# Nanobody mutations at a charged surface of phosphoribosyl-ATP pyrophosphatase

A surface that mixes acidic, basic and aromatic side chains poses a chemical problem: any group that a binder buries or brings close must suit several unlike neighbors. The target here, phosphoribosyl-ATP pyrophosphatase, presents such a surface on its helices and a short loop. All structures and binding outcomes below are computed, and none has been measured.

Target sequence: MGERTANVEPRPVGPVLEELAATIAGRWDADPEASYTVRLLKGPEDRVLKKVCEEAVEVALASKDGDHDHVRYEAADLVYHLMVCLERQGVSLEELAGELAARFK

Starting nanobody: EVQLVESGGGLVQPGGSLRLSCVGSGRIFRYPIMGWYRQAPGQEPEFLARITHKGDTDYADSVKGRFTISRDLAKSTVYLQMDYLKPEDTAVYYCNAERLFGTETAWGQGTQVTVSS

Backbone model:
Amino acid sequence: MGERTANVEPRPVGPVLEELAATIAGRWDADPEASYTVRLLKGPEDRVLKKVCEEAVEVALASKDGDHDHVRYEAADLVYHLMVCLERQGVSLEELAGELAARFK
Amino acid sequence: EVQLVESGGGLVQPGGSLRLSCVGSGRIFRYPIMGWYRQAPGQEPEFLARITHKGDTDYADSVKGRFTISRDLAKSTVYLQMDYLKPEDTAVYYCNAERLFGTETAWGQGTQVTVSS
């Protein structure tokens, strides 16, 4: 975990999330066994649902440890699996953003 | 900058077993997903099994129940236990490692498995 979490340069949030969403969406056309993402996207739904729950717990545990880099690592895993889940349900990144933006009022 | 080395291949009789190993070195920590593929001459590579650094596994239907993937994170090693081998399992077996999104993949050199009487 230490080396796995050490060397991360900050990047603009919007462009990175848009690229990730497009990448996930593009995997619908891939062979079901082509990659881990494709397996989550086209395989049994419970696989991605379980991962969302597990990664949320990992974020909480890393937070209780006060390990900044580990929180960043697990949060990235959570966001990724959540975005796969949203793609399976047909909820776009723009719809998610709209939901959040409506709450600023 | 990541290297994968397979071992454990060889000649085995039908019905026999083999255990393949794949040792990763270099920046292997950047590749949370490792797996096994095989390729017979003149055929497309075939996915067999995949395991994540958190122990989640996935198998091709063709080998489910006969092959078992496992991993030792401390040794940066992934294993493929192959039971009830058939002549149709004859191929070069490759280990790979992939990033979470599968956009960047590293491959080993392969190890030959031959199942023959």

Numbering is sequential along each chain and follows no antibody scheme. Every mutation is in the nanobody. Each candidate is built on the working design, the best so far, and replaces it only if favored by the calculation.

## Across the three binding loops

The first candidate changes Pro32 to Glu in CDR1 and Arg99 to Asp in CDR3. Their earlier contacts are unknown, because the starting nanobody cannot be placed reliably on the target. The pair is predicted to improve binding and becomes the working design. Glu32 only grazes target Tyr73, and Asp99 has no consistent partner. Contacts therefore do not explain the gain, and neither mutation can be credited alone.

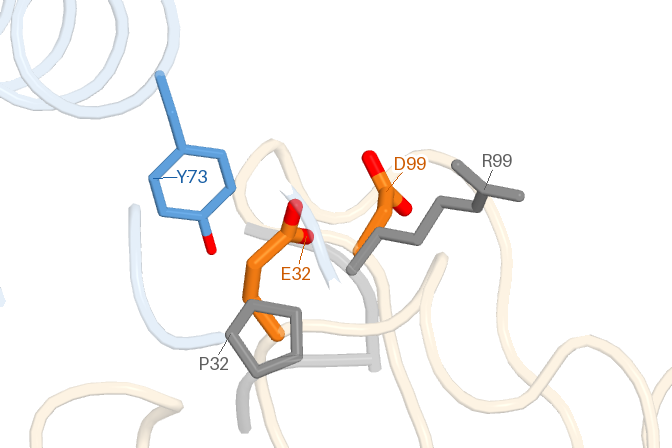
Pro32 to Glu and Arg99 to Asp with target Tyr73, showing old side chains in gray, new ones in orange and target residues in blue. In every panel, a dashed line is a polar contact in that particular model; the description keeps to bonds found in a majority of the models.

The next mutation is Asp58 to Ile in CDR2, where the aspartate forms salt bridges with target Arg39 and Arg47. The calculation disfavors it. Isoleucine lies against these arginines and target Tyr36 but cannot pair with their charge, a loss that new polar contacts elsewhere apparently fail to repay.

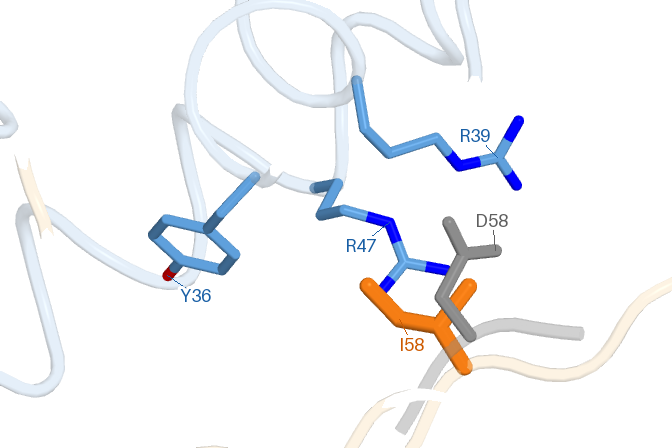
Asp58 to Ile with target Tyr36, Arg39 and Arg47.

Phe29 to Tyr is then combined with Phe101 to Ser. Phe29, in CDR1, rests on target Arg4, while Phe101, in CDR3, lies against target Leu20 and Tyr80 and hydrogen-bonds through its backbone to target Arg27. Predicted binding is impaired. Tyr29 contacts target Glu3 and Arg4, but Ser101 makes only a backbone hydrogen bond to target Thr37. Lost hydrophobic contact is a plausible cause, although the mutations are not separated here.

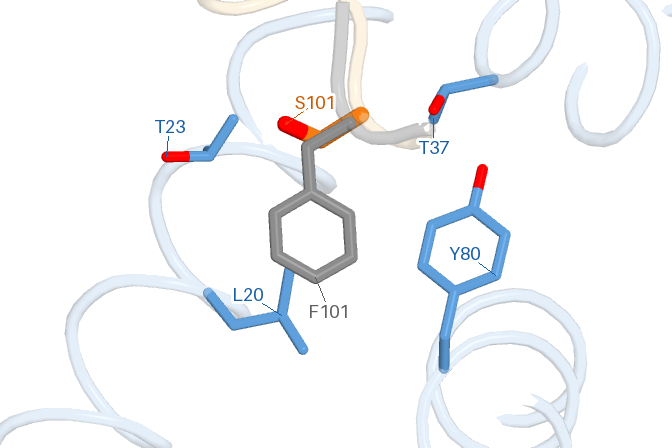
Phe101 to Ser with target Leu20, Thr23, Thr37 and Tyr80.

Ile33 to Met alters a CDR1 residue that sits against target Tyr36. This candidate is strongly favored by the calculation and is carried forward. Methionine touches the same tyrosine, but the backbones of binder Phe29 and Tyr31 now hydrogen-bond to target Arg4, while CDR2 gives up some contacts. The flexible, unbranched side chain may let CDR1 settle more closely onto the target.

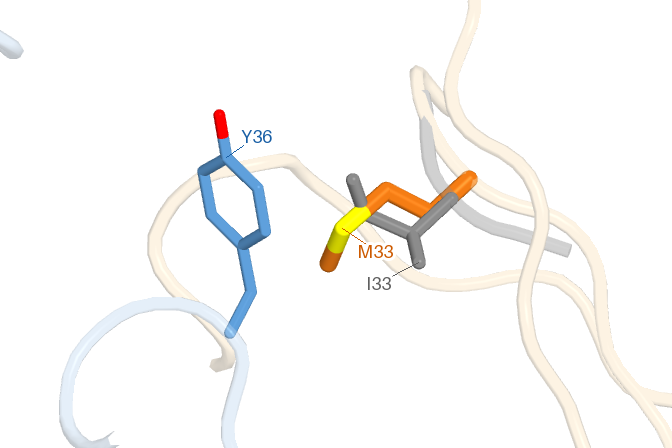
Ile33 to Met with target Tyr36.

Another candidate joins Phe29 to Arg with Arg50 to Lys. Phe29 now touches target Glu3 and Arg4. Arg50, in CDR2, lies on target Tyr36 and hydrogen-bonds to the backbone of target Ala34, near the like charges of target Arg39 and Arg47. The pair is predicted to impair binding severely, and no reliable complex emerges. Arg29 might repel target Arg4, or lysine might poorly replace arginine's flat guanidinium group; the result does not distinguish these explanations.

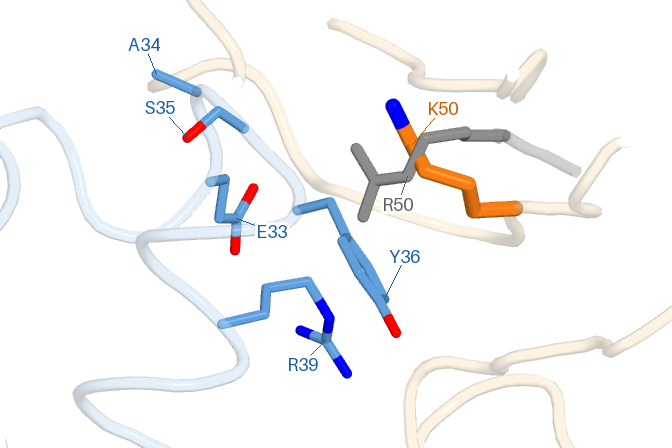
Arg50 to Lys with target Glu33, Ala34, Ser35, Tyr36 and Arg39.

## CDR3 and the target's short loop

Gly102 to Gln adds a side chain where the only contact is a backbone hydrogen bond to target Arg27. The calculation favors the mutation, which joins the working design. Glutamine keeps that bond, rests against target Ser35 and hydrogen-bonds to the backbone of target Ala34 and Tyr36. Its amide probably satisfies exposed main-chain groups that glycine cannot reach.

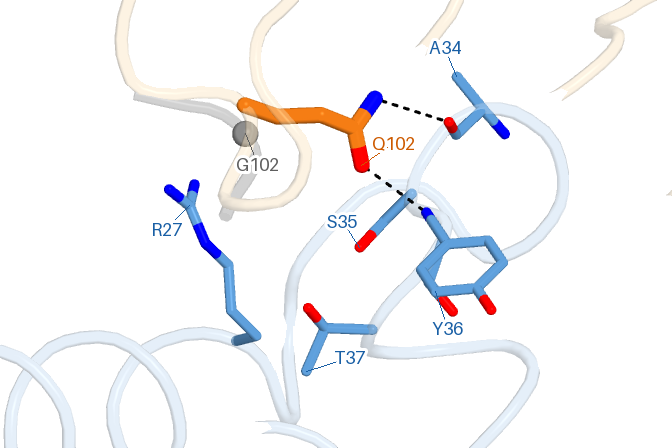
Gly102 to Gln with target Arg27, Ala34, Ser35, Tyr36 and Thr37.

The following candidate changes Leu100 to Pro and Gln102 to Gly, replacing the leucine that contacts target Tyr36 and Tyr80 and the amide just introduced. It is heavily disfavored, and its position on the target becomes uncertain. Earlier designs dock with Gly102, so suspicion falls on proline, which could distort CDR3 and shorten its hydrophobic reach. Pro100 is not tested alone, however.

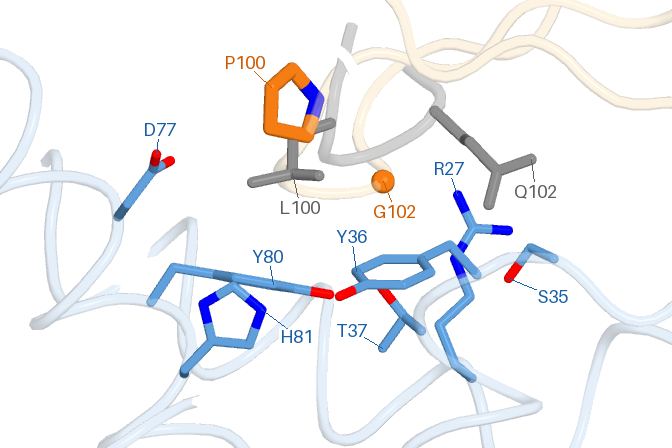
Leu100 to Pro and Gln102 to Gly with target Arg27, Ser35, Tyr36, Tyr80 and His81.

## CDR1 and its neighboring loops

Glu32 to Arg reverses the charge of a residue that merely brushes target Arg4 and Tyr73. A large impairment of binding is predicted. Arg32 finds no stable partner, and binder Phe29 loses its hold on target Glu3 and Arg4, although binder Tyr31 reaches target Tyr73. Repulsion from target Arg4 may displace the loop.

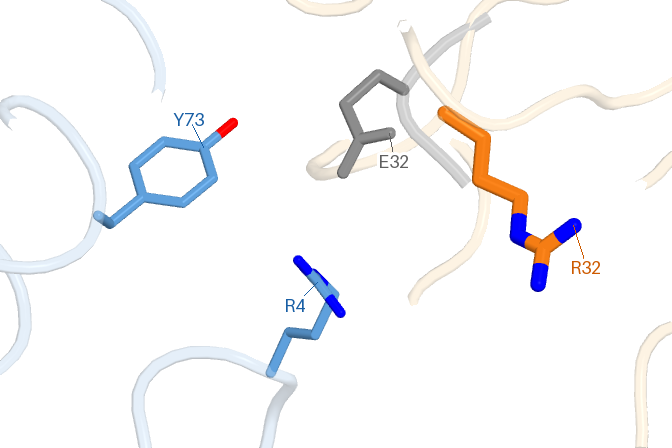
Glu32 to Arg with target Arg4 and Tyr73.

Tyr59 to Ser removes a ring from a CDR2 residue whose backbone hydrogen-bonds to target Arg39. Predicted binding is essentially unchanged, and Tyr59 stays. Serine makes the same bond, presumably because it requires only the main chain.

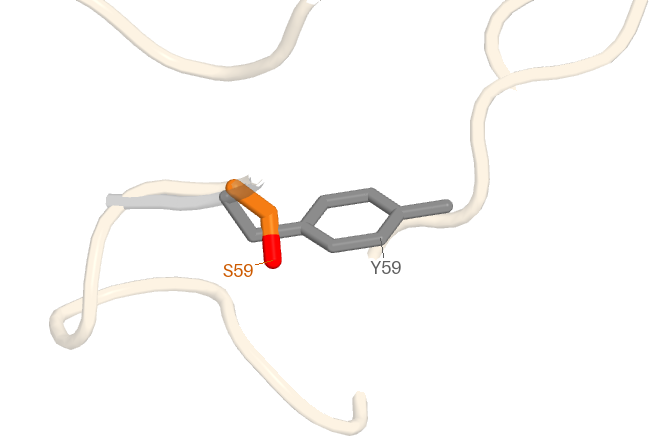
Tyr59 to Ser, with no target residue close enough to be drawn.

Arg50 to Lys is next paired with Phe101 to Leu, altering the arginine beside target Ala34 and Tyr36 and the ring against target Leu20 and Tyr80. The calculation strongly disfavors this combination. Leu101 keeps the ring's partners and adds target Thr23, while Lys50 retains its hydrogen bond but leaves target Tyr36. Backbone bonds from CDR1 to target Arg4 and from binder Gln102 to target Arg27 also disappear. Lys50 is common to this candidate and the earlier one carrying Arg29, which implicates it without isolating it.

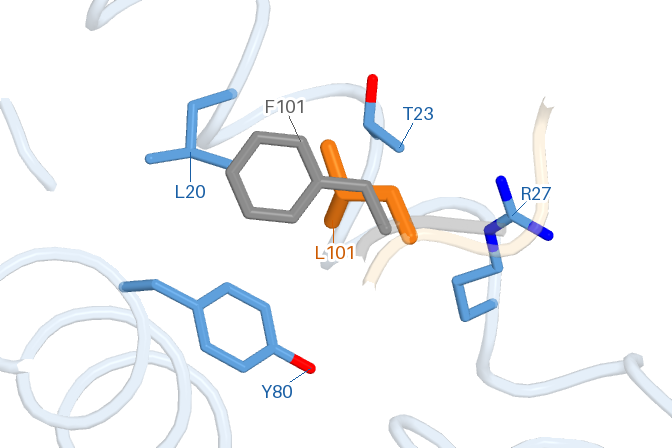
Phe101 to Leu with target Leu20, Thr23, Arg27 and Tyr80.

Phe29 to Tyr, now alone, adds a hydroxyl to the ring beside target Glu3 and Arg4. The calculation is indifferent, so phenylalanine remains. Tyrosine preserves these contacts and the backbone bond to target Arg4, suggesting that Ser101 caused the earlier pair's decline.

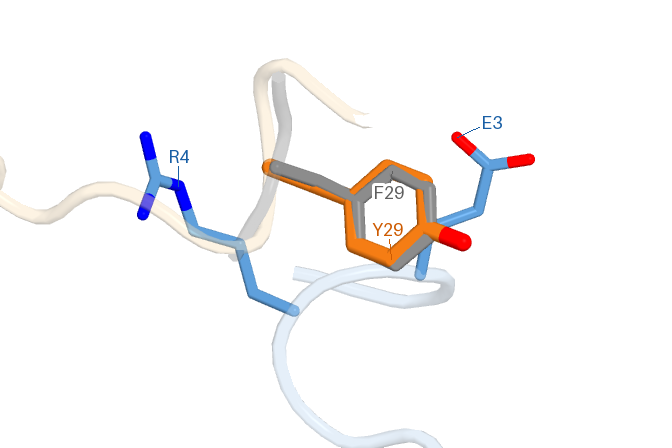
Phe29 to Tyr with target Glu3 and Arg4.

Phe29 to Ser removes that same ring altogether. Binding is predicted to stay about level, and the working design stands. Serine still touches target Glu3 and Arg4 and keeps the backbone bond, so main-chain placement seems more important here than aromatic character.

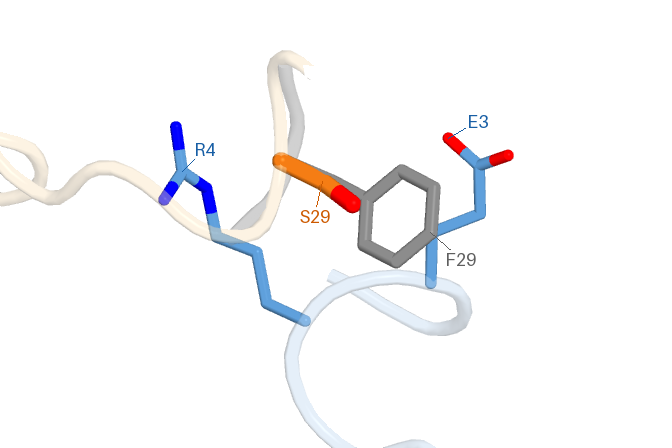
Phe29 to Ser with target Glu3 and Arg4.

## CDR2 and the charged helices

Asp56 to Pro replaces a residue that forms a salt bridge with target Lys51 while lying near target Glu54. The mutation is disfavored by the calculation. Proline makes no lasting contact, though binder His53 gains a hydrogen bond to target Tyr73. The salt bridge seems to outweigh the nearby repulsion, and proline may also strain the loop.

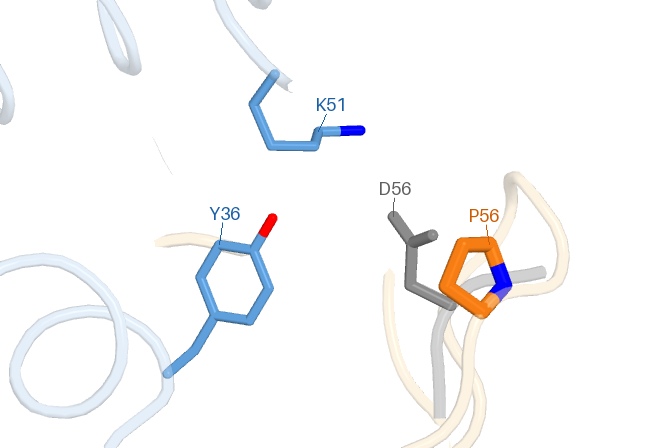
Asp56 to Pro with target Tyr36 and Lys51.

Lys54 to Asn and Asp58 to Tyr together neutralize the partner of target Glu55 and Glu74 and the partner of target Arg39 and Arg47. They are predicted to impair binding. Asn54 scarcely reaches target Lys51 and Glu55, and Tyr58 leans on target Tyr36 and Arg39 while binder Arg50 loses contact with that tyrosine. Lost charge pairing is the likely cause, though each mutation's share is unknown.

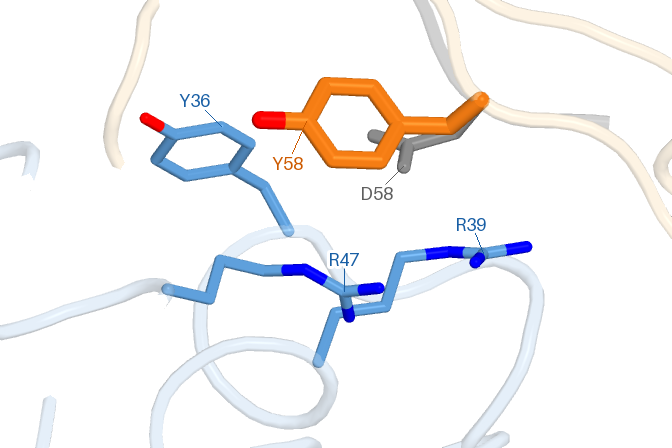
Asp58 to Tyr with target Tyr36, Arg39 and Arg47.

## The CDR3 tip and the interface margins

Phe101 to His changes the ring lying against target Leu20 and Tyr80. The calculation disfavors this mutation. Histidine keeps those contacts and the backbone bond to target Arg27, but its smaller, more polar ring probably suits the hydrophobic patch less well.

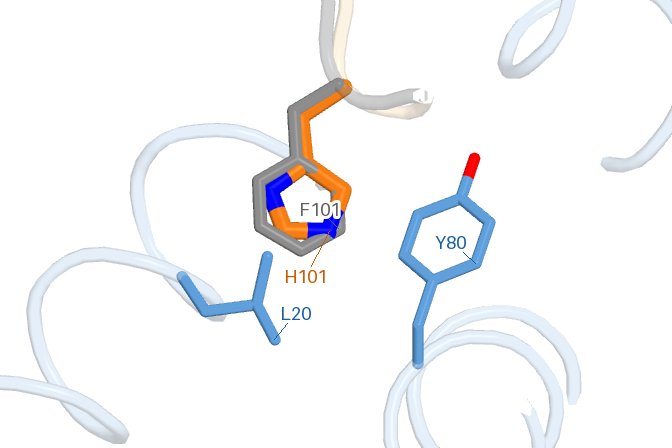
Phe101 to His with target Leu20 and Tyr80.

Asp58 to Ile returns with Phe101 to Tyr, altering the arginine-bound aspartate and the same ring. Impaired binding is predicted. Tyr101 preserves the ring's contacts, whereas Ile58 touches target Tyr36 and Arg39 without salt bridges. Binder Arg50 leaves target Tyr36, and binder Tyr31 loses its bond to target Arg4. Because Ile58 is disfavored alone, the effect of Tyr101 remains unresolved.

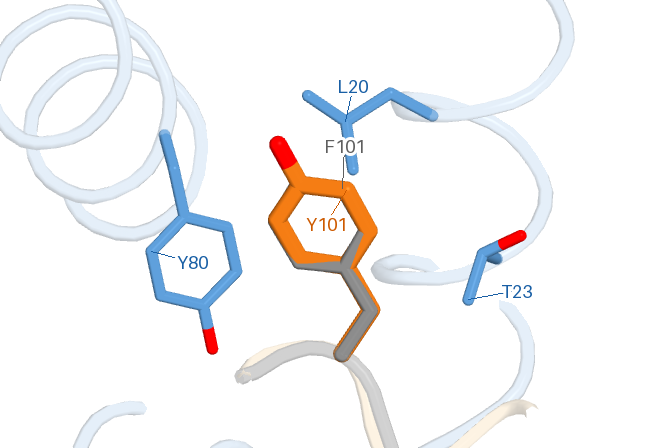
Phe101 to Tyr with target Leu20, Thr23 and Tyr80.

Gln102 to Pro replaces the residue that hydrogen-bonds to target Arg27, Ala34 and Tyr36. It is sharply disfavored by the calculation, which yields no dependable complex. Proline lacks both the side-chain amide and a backbone NH. Since glycine permits docking, the backbone constraint probably adds to the loss.

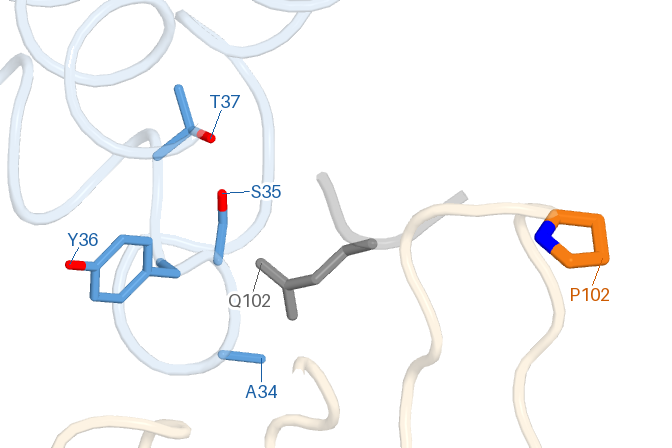
Gln102 to Pro, laid onto the earlier design's pose, with target Ala34, Ser35, Tyr36 and Thr37.

Arg30 to Thr changes a CDR1 residue with no regular target contact. Predicted binding hardly moves, and Arg30 is retained. Threonine skims target Arg4, and binder Met34, Arg71 and Leu73 meet target Met1, while the CDR1 backbone bonds to target Arg4 are lost. These changes may offset one another.

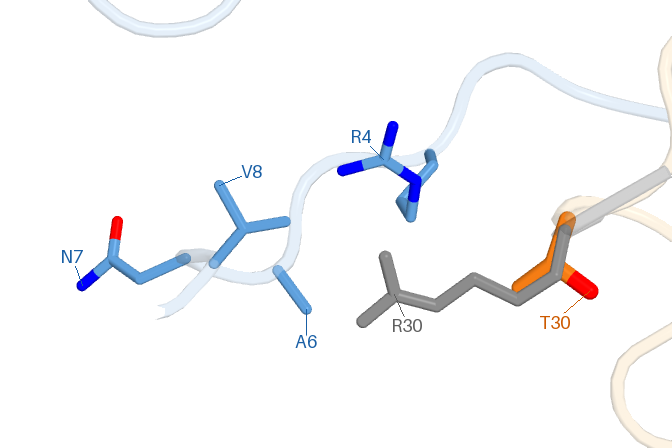
Arg30 to Thr with target Arg4, Ala6, Asn7 and Val8.

## The assembled interface

The best design carries Pro32 to Glu, Ile33 to Met, Arg99 to Asp and Gly102 to Gln. It is strongly favored over the starting nanobody, and its interface is modelled with confidence.

Final nanobody: EVQLVESGGGLVQPGGSLRLSCVGSGRIFRYEMMGWYRQAPGQEPEFLARITHKGDTDYADSVKGRFTISRDLAKSTVYLQMDYLKPEDTAVYYCNAEDLFQTETAWGQGTQVTVSS

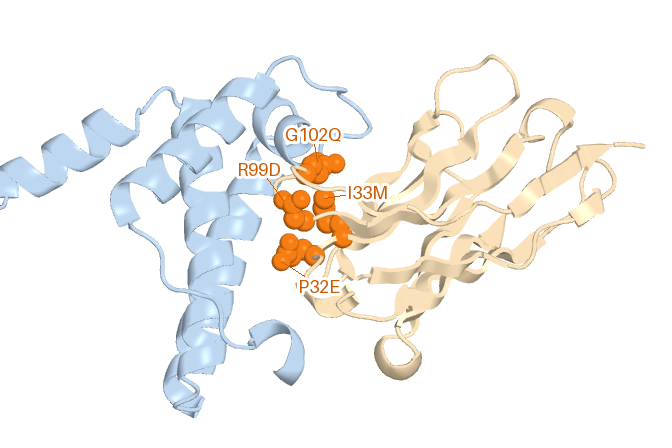
The final complex, with the target in pale blue, the binder in pale orange and side chains that differ from the start as orange spheres.

The predictions favor a hydrophobic center, with binder Met33 and Leu100 against target Tyr36, and binder Leu100 and Phe101 against target Tyr80. A nonpolar ring at binder position 101 also covers target Leu20. Beside this center, they favor the amide of binder Gln102 for the backbone of the target's loop.

In CDR2, the predictions favor complementary charges: binder Asp58 for target Arg39 and Arg47, Asp56 for target Lys51 and, less certainly, Lys54 for target Glu55 and Glu74. Binder His53, which contacts target Tyr73 and Asp77, is untested. Binder positions 29, 30 and 59 tolerate smaller polar residues.

The changes to avoid in the binder, on these predictions, are arginine at 32, neutral replacements for Asp56 or Asp58, small or polar residues at 101, and proline at 102. Proline at 100 and lysine at 50 are also suspect, though each is seen only alongside another mutation.